Biochemist: The target is a UDP-glucoronosyl and UDP-glucosyl transferase from Pedobacter westerhofensis.

Target sequence: MKYASVYVTNGGYGGTMLSITQQLPMLAAGLHEGKNEICARIGYFKIGIDLKTETPAPHAIYQGVREILKNKEYKENVTRLAEKINSYDSNKLCADYIEELID

Starting minibinder sequence: SPNYDFSPNPEIRRAQRRIVDIFEAYSNVTVLSMRPVEEEDEEGGRPVIRVLVVLNVIMDGEPVELIFELEVVPLN

Backbone model:
Amino acid sequence: MKYASVYVTNGGYGGTMLSITQQLPMLAAGLHEGKNEICARIGYFKIGIDLKTETPAPHAIYQGVREILKNKEYKENVTRLAEKINSYDSNKLCADYIEELID
Amino acid sequence: SPNYDFSPNPEIRRAQRRIVDIFEAYSNVTVLSMRPVEEEDEEGGRPVIRVLVVLNVIMDGEPVELIFELEVVPLN
Repeated sequence: MKYASVYVTNGGYGGTMLSITQQLPMLAAGLHEGKNEICARIGYFKIGIDLKTETPAPHAIYQGVREILKNKEYKENVTRLAEKINSYDSNKLCADYIEELID
Repeated sequence: SPNYDFSPNPEIRRAQRRIVDIFEAYSNVTVLSMRPVEEEDEEGGRPVIRVLVVLNVIMDGEPVELIFELEVVPLN
């Protein structure tokens, strides 16, 4: 059985791109320094859930994870986006980095 | 066994240890790995260090992997 994985991000551009290239749906929890705009896009494109806070309570994280794992749409959407982005070959280093951390 | 890649910087190492302690206080959570990702200067600012923490969380009797991206800002 494959691992069920969810990436919890604060909406930084680098971390968000890393999650997308690894085809990981996201819980997004960032508001400062333009991060709220990236988090809103994560929610709008349904590649994750925008929690709309920088300090999500454990219950909100728990429910967000459950929804992402229950609804395959999030994984399907992030996978399609990753395929589009990976055609430019600009994200290979990010993918290698994540694999090192997970393994 | 867990794969903790602790920074040689003592402030960052202390933050990494605290992160492990916080997460493993929950009986259904195990820290599988932790690694500093990079030191970044946020635009016009101080260095910011990201730590990726991979957790195994038992949810409803199933193991779920959570990957947390945390930012650590050293105090002066």

All structures and changes in binding here are computed predictions, not laboratory measurements.

What do Ser27Pro, Glu42Ile and Val51Phe do to the binder?

Structural biologist: Predicted binding is essentially unchanged. None of these positions holds a steady contact with the target before or after, which may be why such different side chains are tolerated. The starting design remains the current lead.

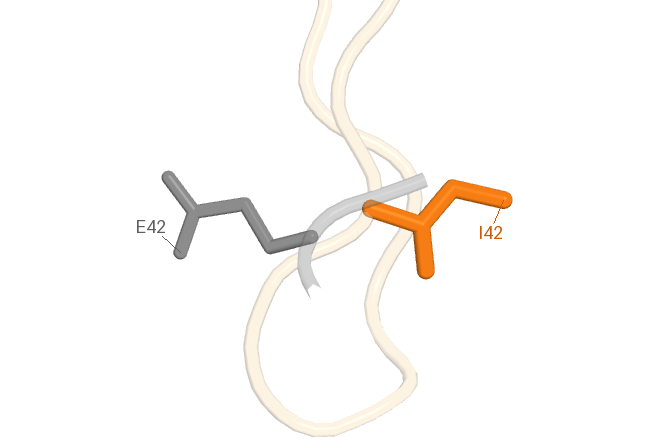
Glu42Ile, with the old binder overlaid on the new pose, the old side chain gray and the new one orange; target residues, blue in other close-ups, are too distant to appear. Each close-up shows one of several predicted models, with close polar atoms joined by dashes; the description keeps to bonds found in a majority of the models.

Biochemist: What about Tyr26Glu, Glu65Asp and Glu69Val?

Structural biologist: They are predicted to weaken binding. In the current lead, Glu65 and Glu69 lie on the fourth strand, which pairs backbone to backbone with the target from Ala4 to Val8. They also hydrogen-bond to target Ser5 and Thr9, respectively, while the binder's loop residue Tyr26 only grazes target Pro58. Aspartate's shorter reach or valine's lack of a polar group could disturb that strand's contacts, but the variant cannot be placed reliably on the target.

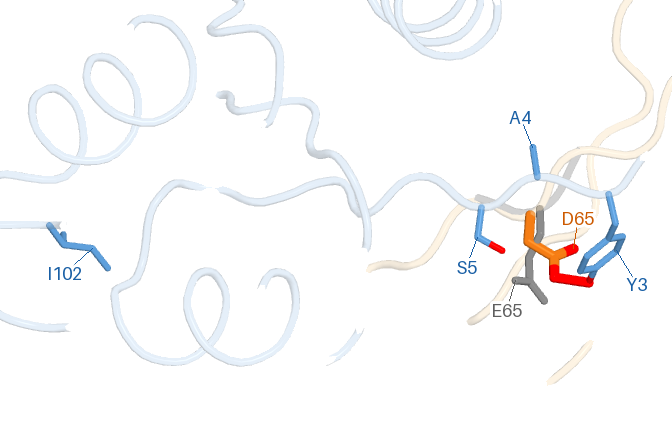
Glu65Asp beside target Tyr3, Ala4 and Ser5.

Biochemist: And Asp60Glu, Phe68Leu and Glu69Val?

Structural biologist: A predicted loss, with no dependable binding geometry. Binder Asp60 normally reaches from a loop to form a salt bridge with target Arg66 and a hydrogen bond with Tyr62. Binder Phe68 rests against target Val8 and Ile61, a hydrophobic patch that leucine might fill less well. Glu69Val appears again, but any of the three could be responsible.

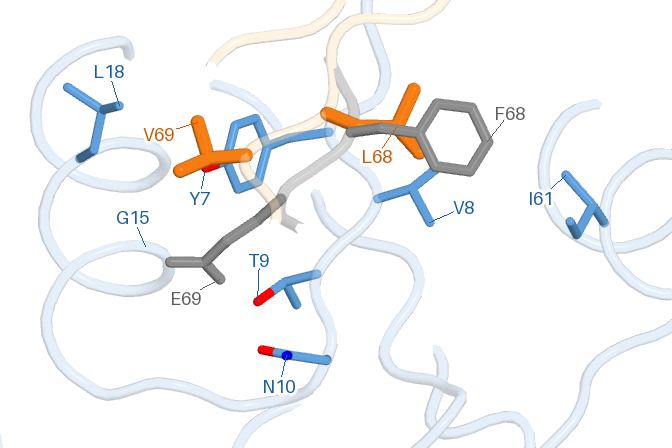
Glu69Val and Phe68Leu with target Tyr7, Val8, Thr9 and Ile61.

Biochemist: How does Arg35Ile with Glu42Lys fare?

Structural biologist: It is predicted to bind about as well as the current lead. Both sites are on the second strand and make no lasting target contact in either form. Elsewhere, binder Glu65 shifts a backbone hydrogen bond from target Ala4 to Ser5, and nearby packing rearranges without evident benefit.

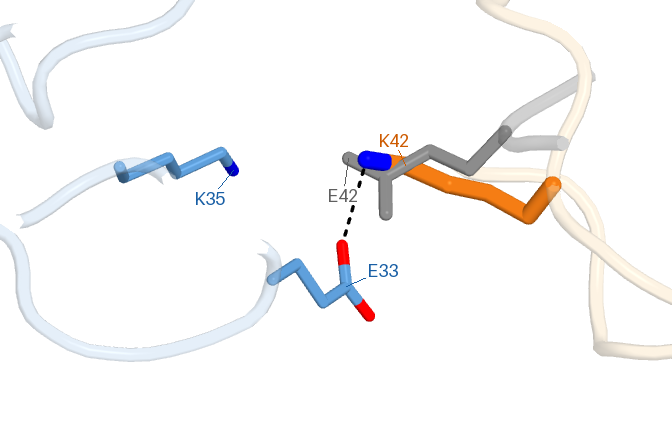
Glu42Lys with target Glu33 and Lys35.

Biochemist: What happens with Arg35Thr and Glu38Ala?

Structural biologist: The modelled interface is about as good as before. These second-strand positions stay out of steady contact. The salt bridge from binder Glu71 to target Lys35 disappears, suggesting that it contributes little.

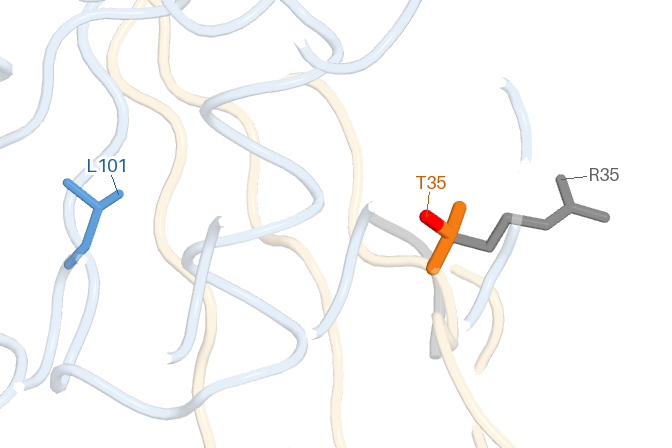
Arg35Thr with target Leu101.

Biochemist: And Pro2His, Asn56Thr and Leu66His?

Structural biologist: This variant is predicted to bind worse, and its position on the target is uncertain. Of the original residues, only Leu66 engages the target, lying against Val65 on a helix. A polar histidine ring plausibly suits that hydrophobic spot poorly, though the other mutations cannot be cleared.

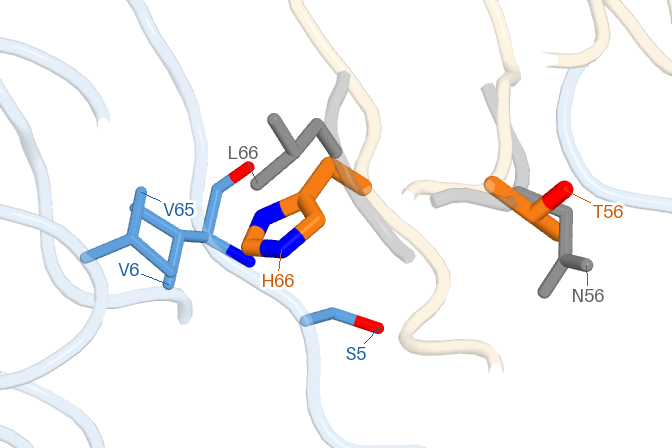
Leu66His and Asn56Thr, overlaid on the earlier pose, with target Ser5, Val6 and Val65.

Biochemist: What does Leu52Ala with Glu65Asp give?

Structural biologist: The modelled interface deteriorates, and no convincing arrangement emerges. Binder Leu52, on the third strand, leans on target Tyr7, which alanine would probably struggle to reach. Glu65Asp again shortens the side chain beside target Ser5. It has now appeared in two predicted losses, though never alone.

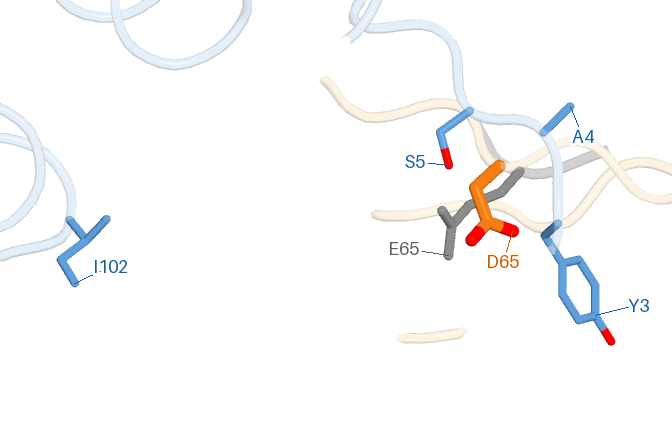
Glu65Asp near target Tyr3, Ala4, Ser5 and Ile102.

Biochemist: How about Leu52Met and Leu66Tyr?

Structural biologist: Together they are predicted to weaken binding. The leucines touch target Tyr7 and Val65, respectively, but the new complex is too uncertain to show what their replacements touch. Methionine stays hydrophobic while adding flexibility; tyrosine brings a broad ring and a hydroxyl that may fit poorly against the target's valine.

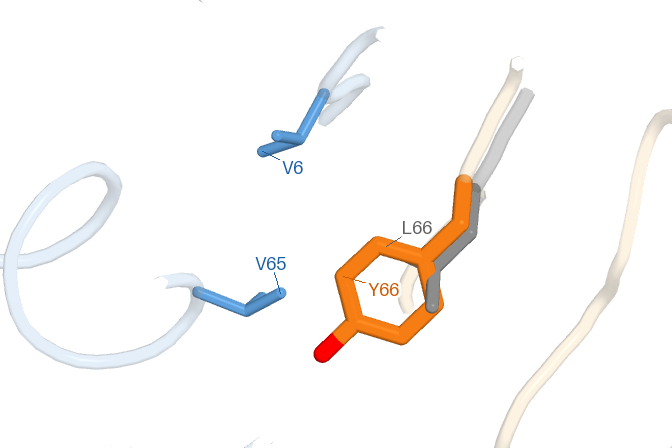
Leu66Tyr, overlaid on the earlier pose, with target Val6 and Val65.

Biochemist: What comes of Asn3His, Met59Ile and Leu66Pro?

Structural biologist: Another predicted loss, without a trustworthy placement. Binder Asn3 has no steady partner, but Met59 nestles among target Tyr62, Val65 and Arg66, where branched isoleucine may not follow methionine's flexible path. Proline at binder position 66 lacks a backbone NH and could distort the pairing strand. The effects cannot be separated here.

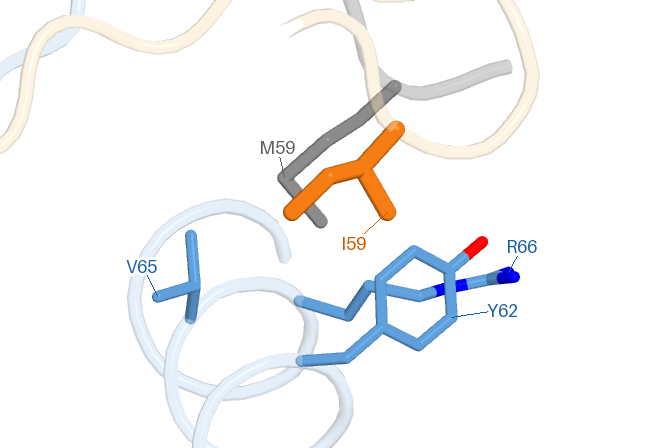
Met59Ile, overlaid on the earlier pose, with target Tyr62, Val65 and Arg66.

Biochemist: And Leu52Ile, Leu66Phe and Glu71Asn?

Structural biologist: That combination is predicted to bind worse, and its contacts are unresolved. It reshapes the side chains facing target Tyr7 and Val65 and removes the charge that pairs with target Lys35. Phenylalanine is nonpolar, so if binder position 66 is responsible, shape probably matters there as well as hydrophobicity.

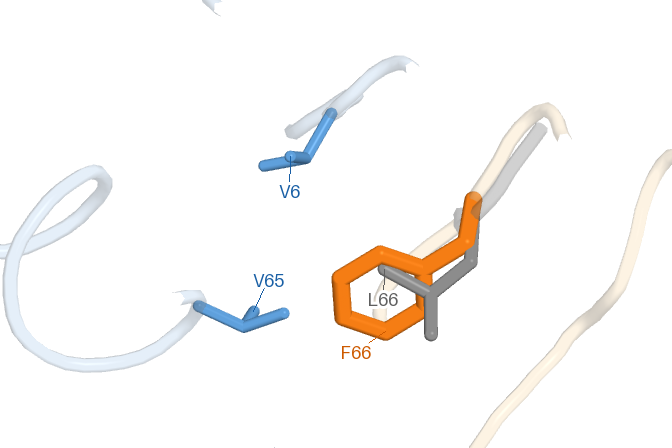
Leu66Phe, overlaid on the earlier pose, with target Val6 and Val65.

Biochemist: What about Arg35Phe, Glu42Val and Glu71Asp?

Structural biologist: Predicted binding holds level. The first two sites remain without steady partners. Binder Asp71, although shorter than glutamate, keeps both the hydrogen bond to target Asn10 and the salt bridge to Lys35, so either acid seems to serve.

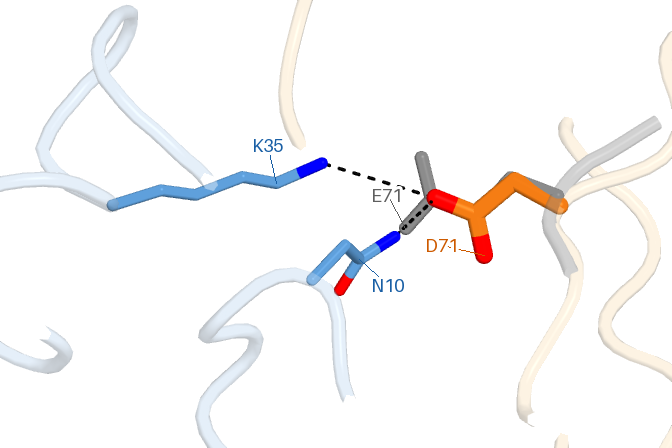
Glu71Asp with target Asn10 and Lys35.

Biochemist: How do Arg35Ala and Arg50Lys compare?

Structural biologist: There is no appreciable predicted change. Binder Arg50, on the third strand, only brushes target Gly14 and Gly15, and lysine gives up that marginal contact. Binder position 35 again accepts a very different side chain without engaging the target.

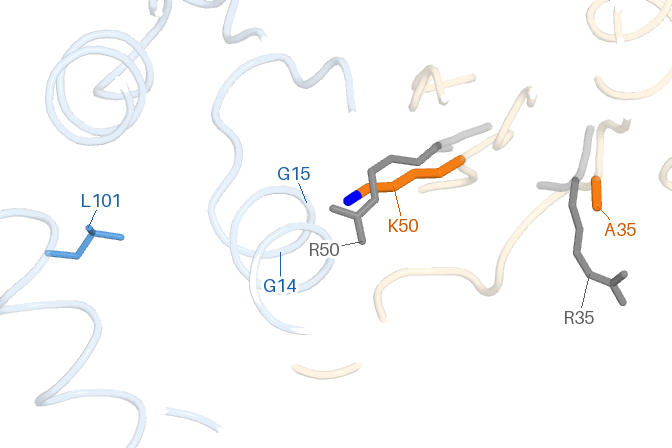
Arg50Lys and Arg35Ala with target Gly14, Gly15 and Leu101.

Biochemist: And Ser33Ala, Val37Leu and Glu42Val?

Structural biologist: These are neutral in the prediction. All lie on the second strand, with no persistent target contact before or after. The hydrogen bond between binder Glu69 and target Thr9 drops out, so losing that bond alone probably doesn't explain the Glu69Val variants.

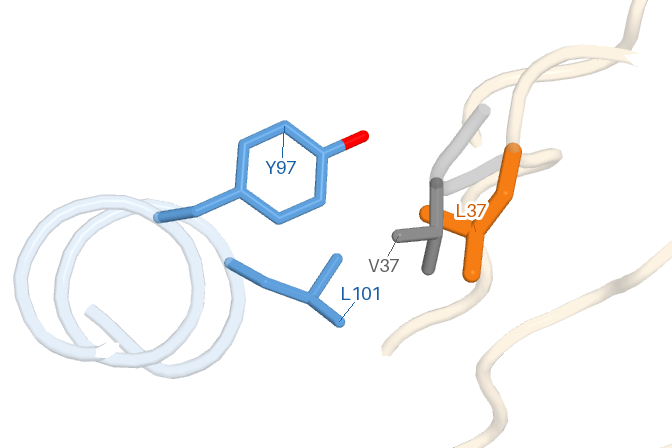
Val37Leu with target Tyr97 and Leu101.

Biochemist: What is the effect of Met59Lys with Glu71Asp?

Structural biologist: The modelled interface deteriorates, leaving the binder with no well-defined position. Since Glu71Asp is tolerated in an earlier variant, Met59Lys is the likelier cause. Lysine would put a positive charge where methionine meets target Tyr62 and Val65, beside the target's already positive Arg66. The starting design is still the current lead.

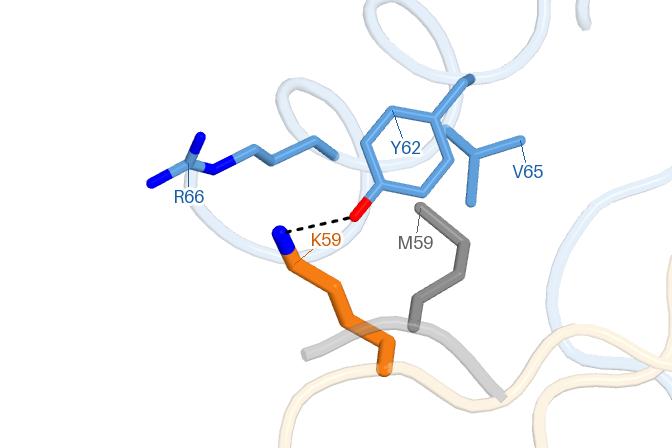
Met59Lys with target Tyr62, Val65 and Arg66.

Biochemist: What about Glu40Leu and Leu66Ile?

Structural biologist: This pair is predicted to strengthen binding, and both mutations carry forward into the current lead. Binder position 40, on the second strand, has no steady contact either way. Ile66 keeps the contact with target Val65, and its binder neighbour Ile67 now touches target Ala4, while binder Asp60 loses its hydrogen bond to target Tyr62.

Isoleucine is aliphatic like leucine, and its branching near the backbone favors strands, so it may steady the pairing edge. That is an inference: the mutations come together, and similar contact shifts occur in a neutral variant.

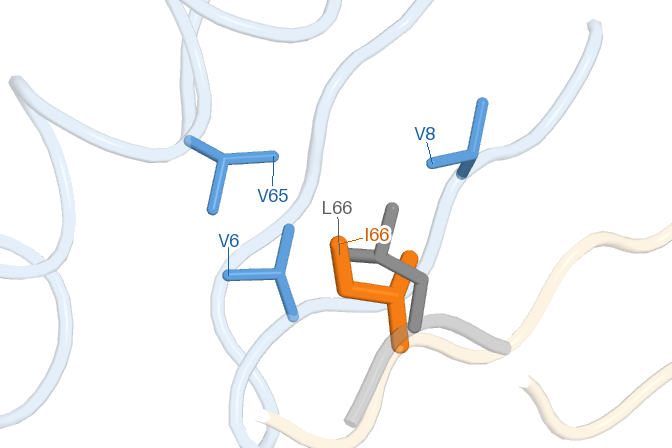
Leu66Ile with target Val6, Val8 and Val65.

Biochemist: On that background, what do Tyr26Glu, Val51Arg and Val73Ile do?

Structural biologist: They give a large predicted gain, and this variant becomes the current lead. Where binder Tyr26 only skimmed target Pro58, Glu26 hydrogen-bonds to target His59 and lies against Tyr62. The binder's helix also engages: Arg18 hydrogen-bonds to the backbone of target Pro56, Ile22 meets target Pro58, and Phe23 meets target Ile61. In exchange, binder Leu52 leaves target Tyr7, and binder Phe68 leaves target Ile61.

A carboxylate is a good partner for histidine, and removing the tyrosine ring may let the helix approach. Binder positions 51 and 73 make no steady contact before or after, but could act through the fold, so the credit belongs to the trio. Tyr26Glu also appears in an earlier predicted loss, which now points more toward its companions there, Glu65Asp and Glu69Val.

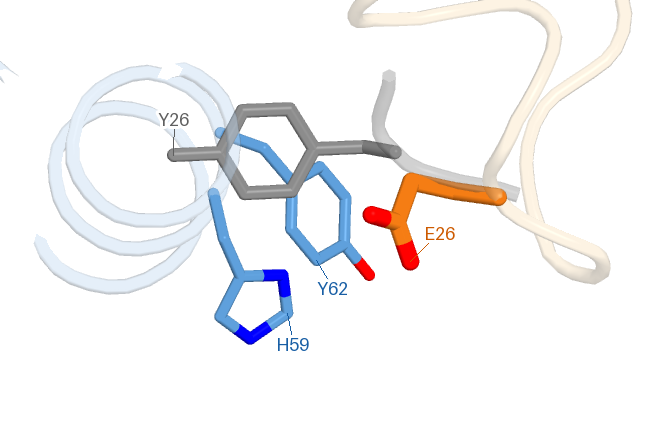
Tyr26Glu, with the old binder overlaid on the new pose, beside target His59 and Tyr62.

Biochemist: Which design is best overall?

Structural biologist: That last variant, which carries Tyr26Glu, Glu40Leu, Val51Arg, Leu66Ile and Val73Ile. It is predicted to bind far better than the start, and its interface is modelled with confidence.

Final sequence: SPNYDFSPNPEIRRAQRRIVDIFEAESNVTVLSMRPVEELDEEGGRPVIRRLVVLNVIMDGEPVEIIFELEVIPLN

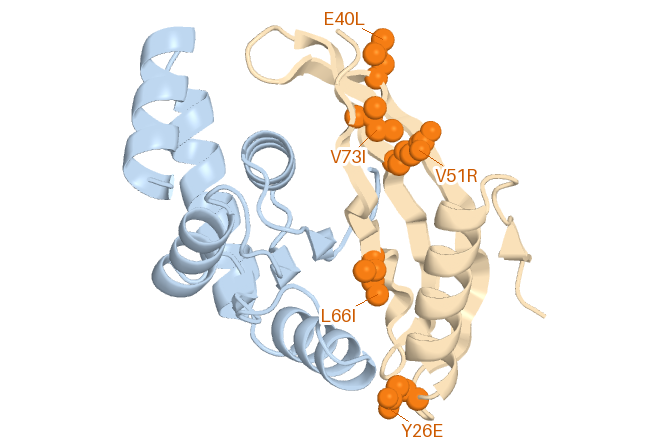
The whole final complex, with the target pale blue, the binder pale orange and side chains that differ from the start as orange spheres.

Biochemist: So what does this target want from a binder?

Structural biologist: The predictions favor a paired strand flanked by close packing. Binder Glu65, Ile67 and Glu69 make backbone hydrogen bonds along target Ser5 to Val8, and Glu69 also bonds to target Tyr7 and Thr9. Hydrophobic binder residues Val64, Ile66 and Phe68 cover target Leu69, Val65 and Val8, respectively. Binder position 66 appears to need an aliphatic side chain, leucine or isoleucine.

Along the target helix, the predictions favor flexible, uncharged methionine at binder position 59, next to Asp60 and its salt bridge with target Arg66. The best design adds hydrophobic Ile22 and Phe23 against target Pro58, Ile61 and Tyr62, with Glu26 as a polar partner for target His59 and Arg18 for the backbone of target Pro56.

On the binder, the predictions argue against rings or proline at 66 and lysine at 59. More tentatively, they disfavor Met59Ile, Glu65Asp, Glu69Val, Asp60Glu, Phe68Leu and replacing Leu52, although none of these is tested alone. Binder positions 35 and 42 accept varied chemistry with little predicted effect, so the side chains to choose most carefully are those facing the target's strand and its neighbouring helix.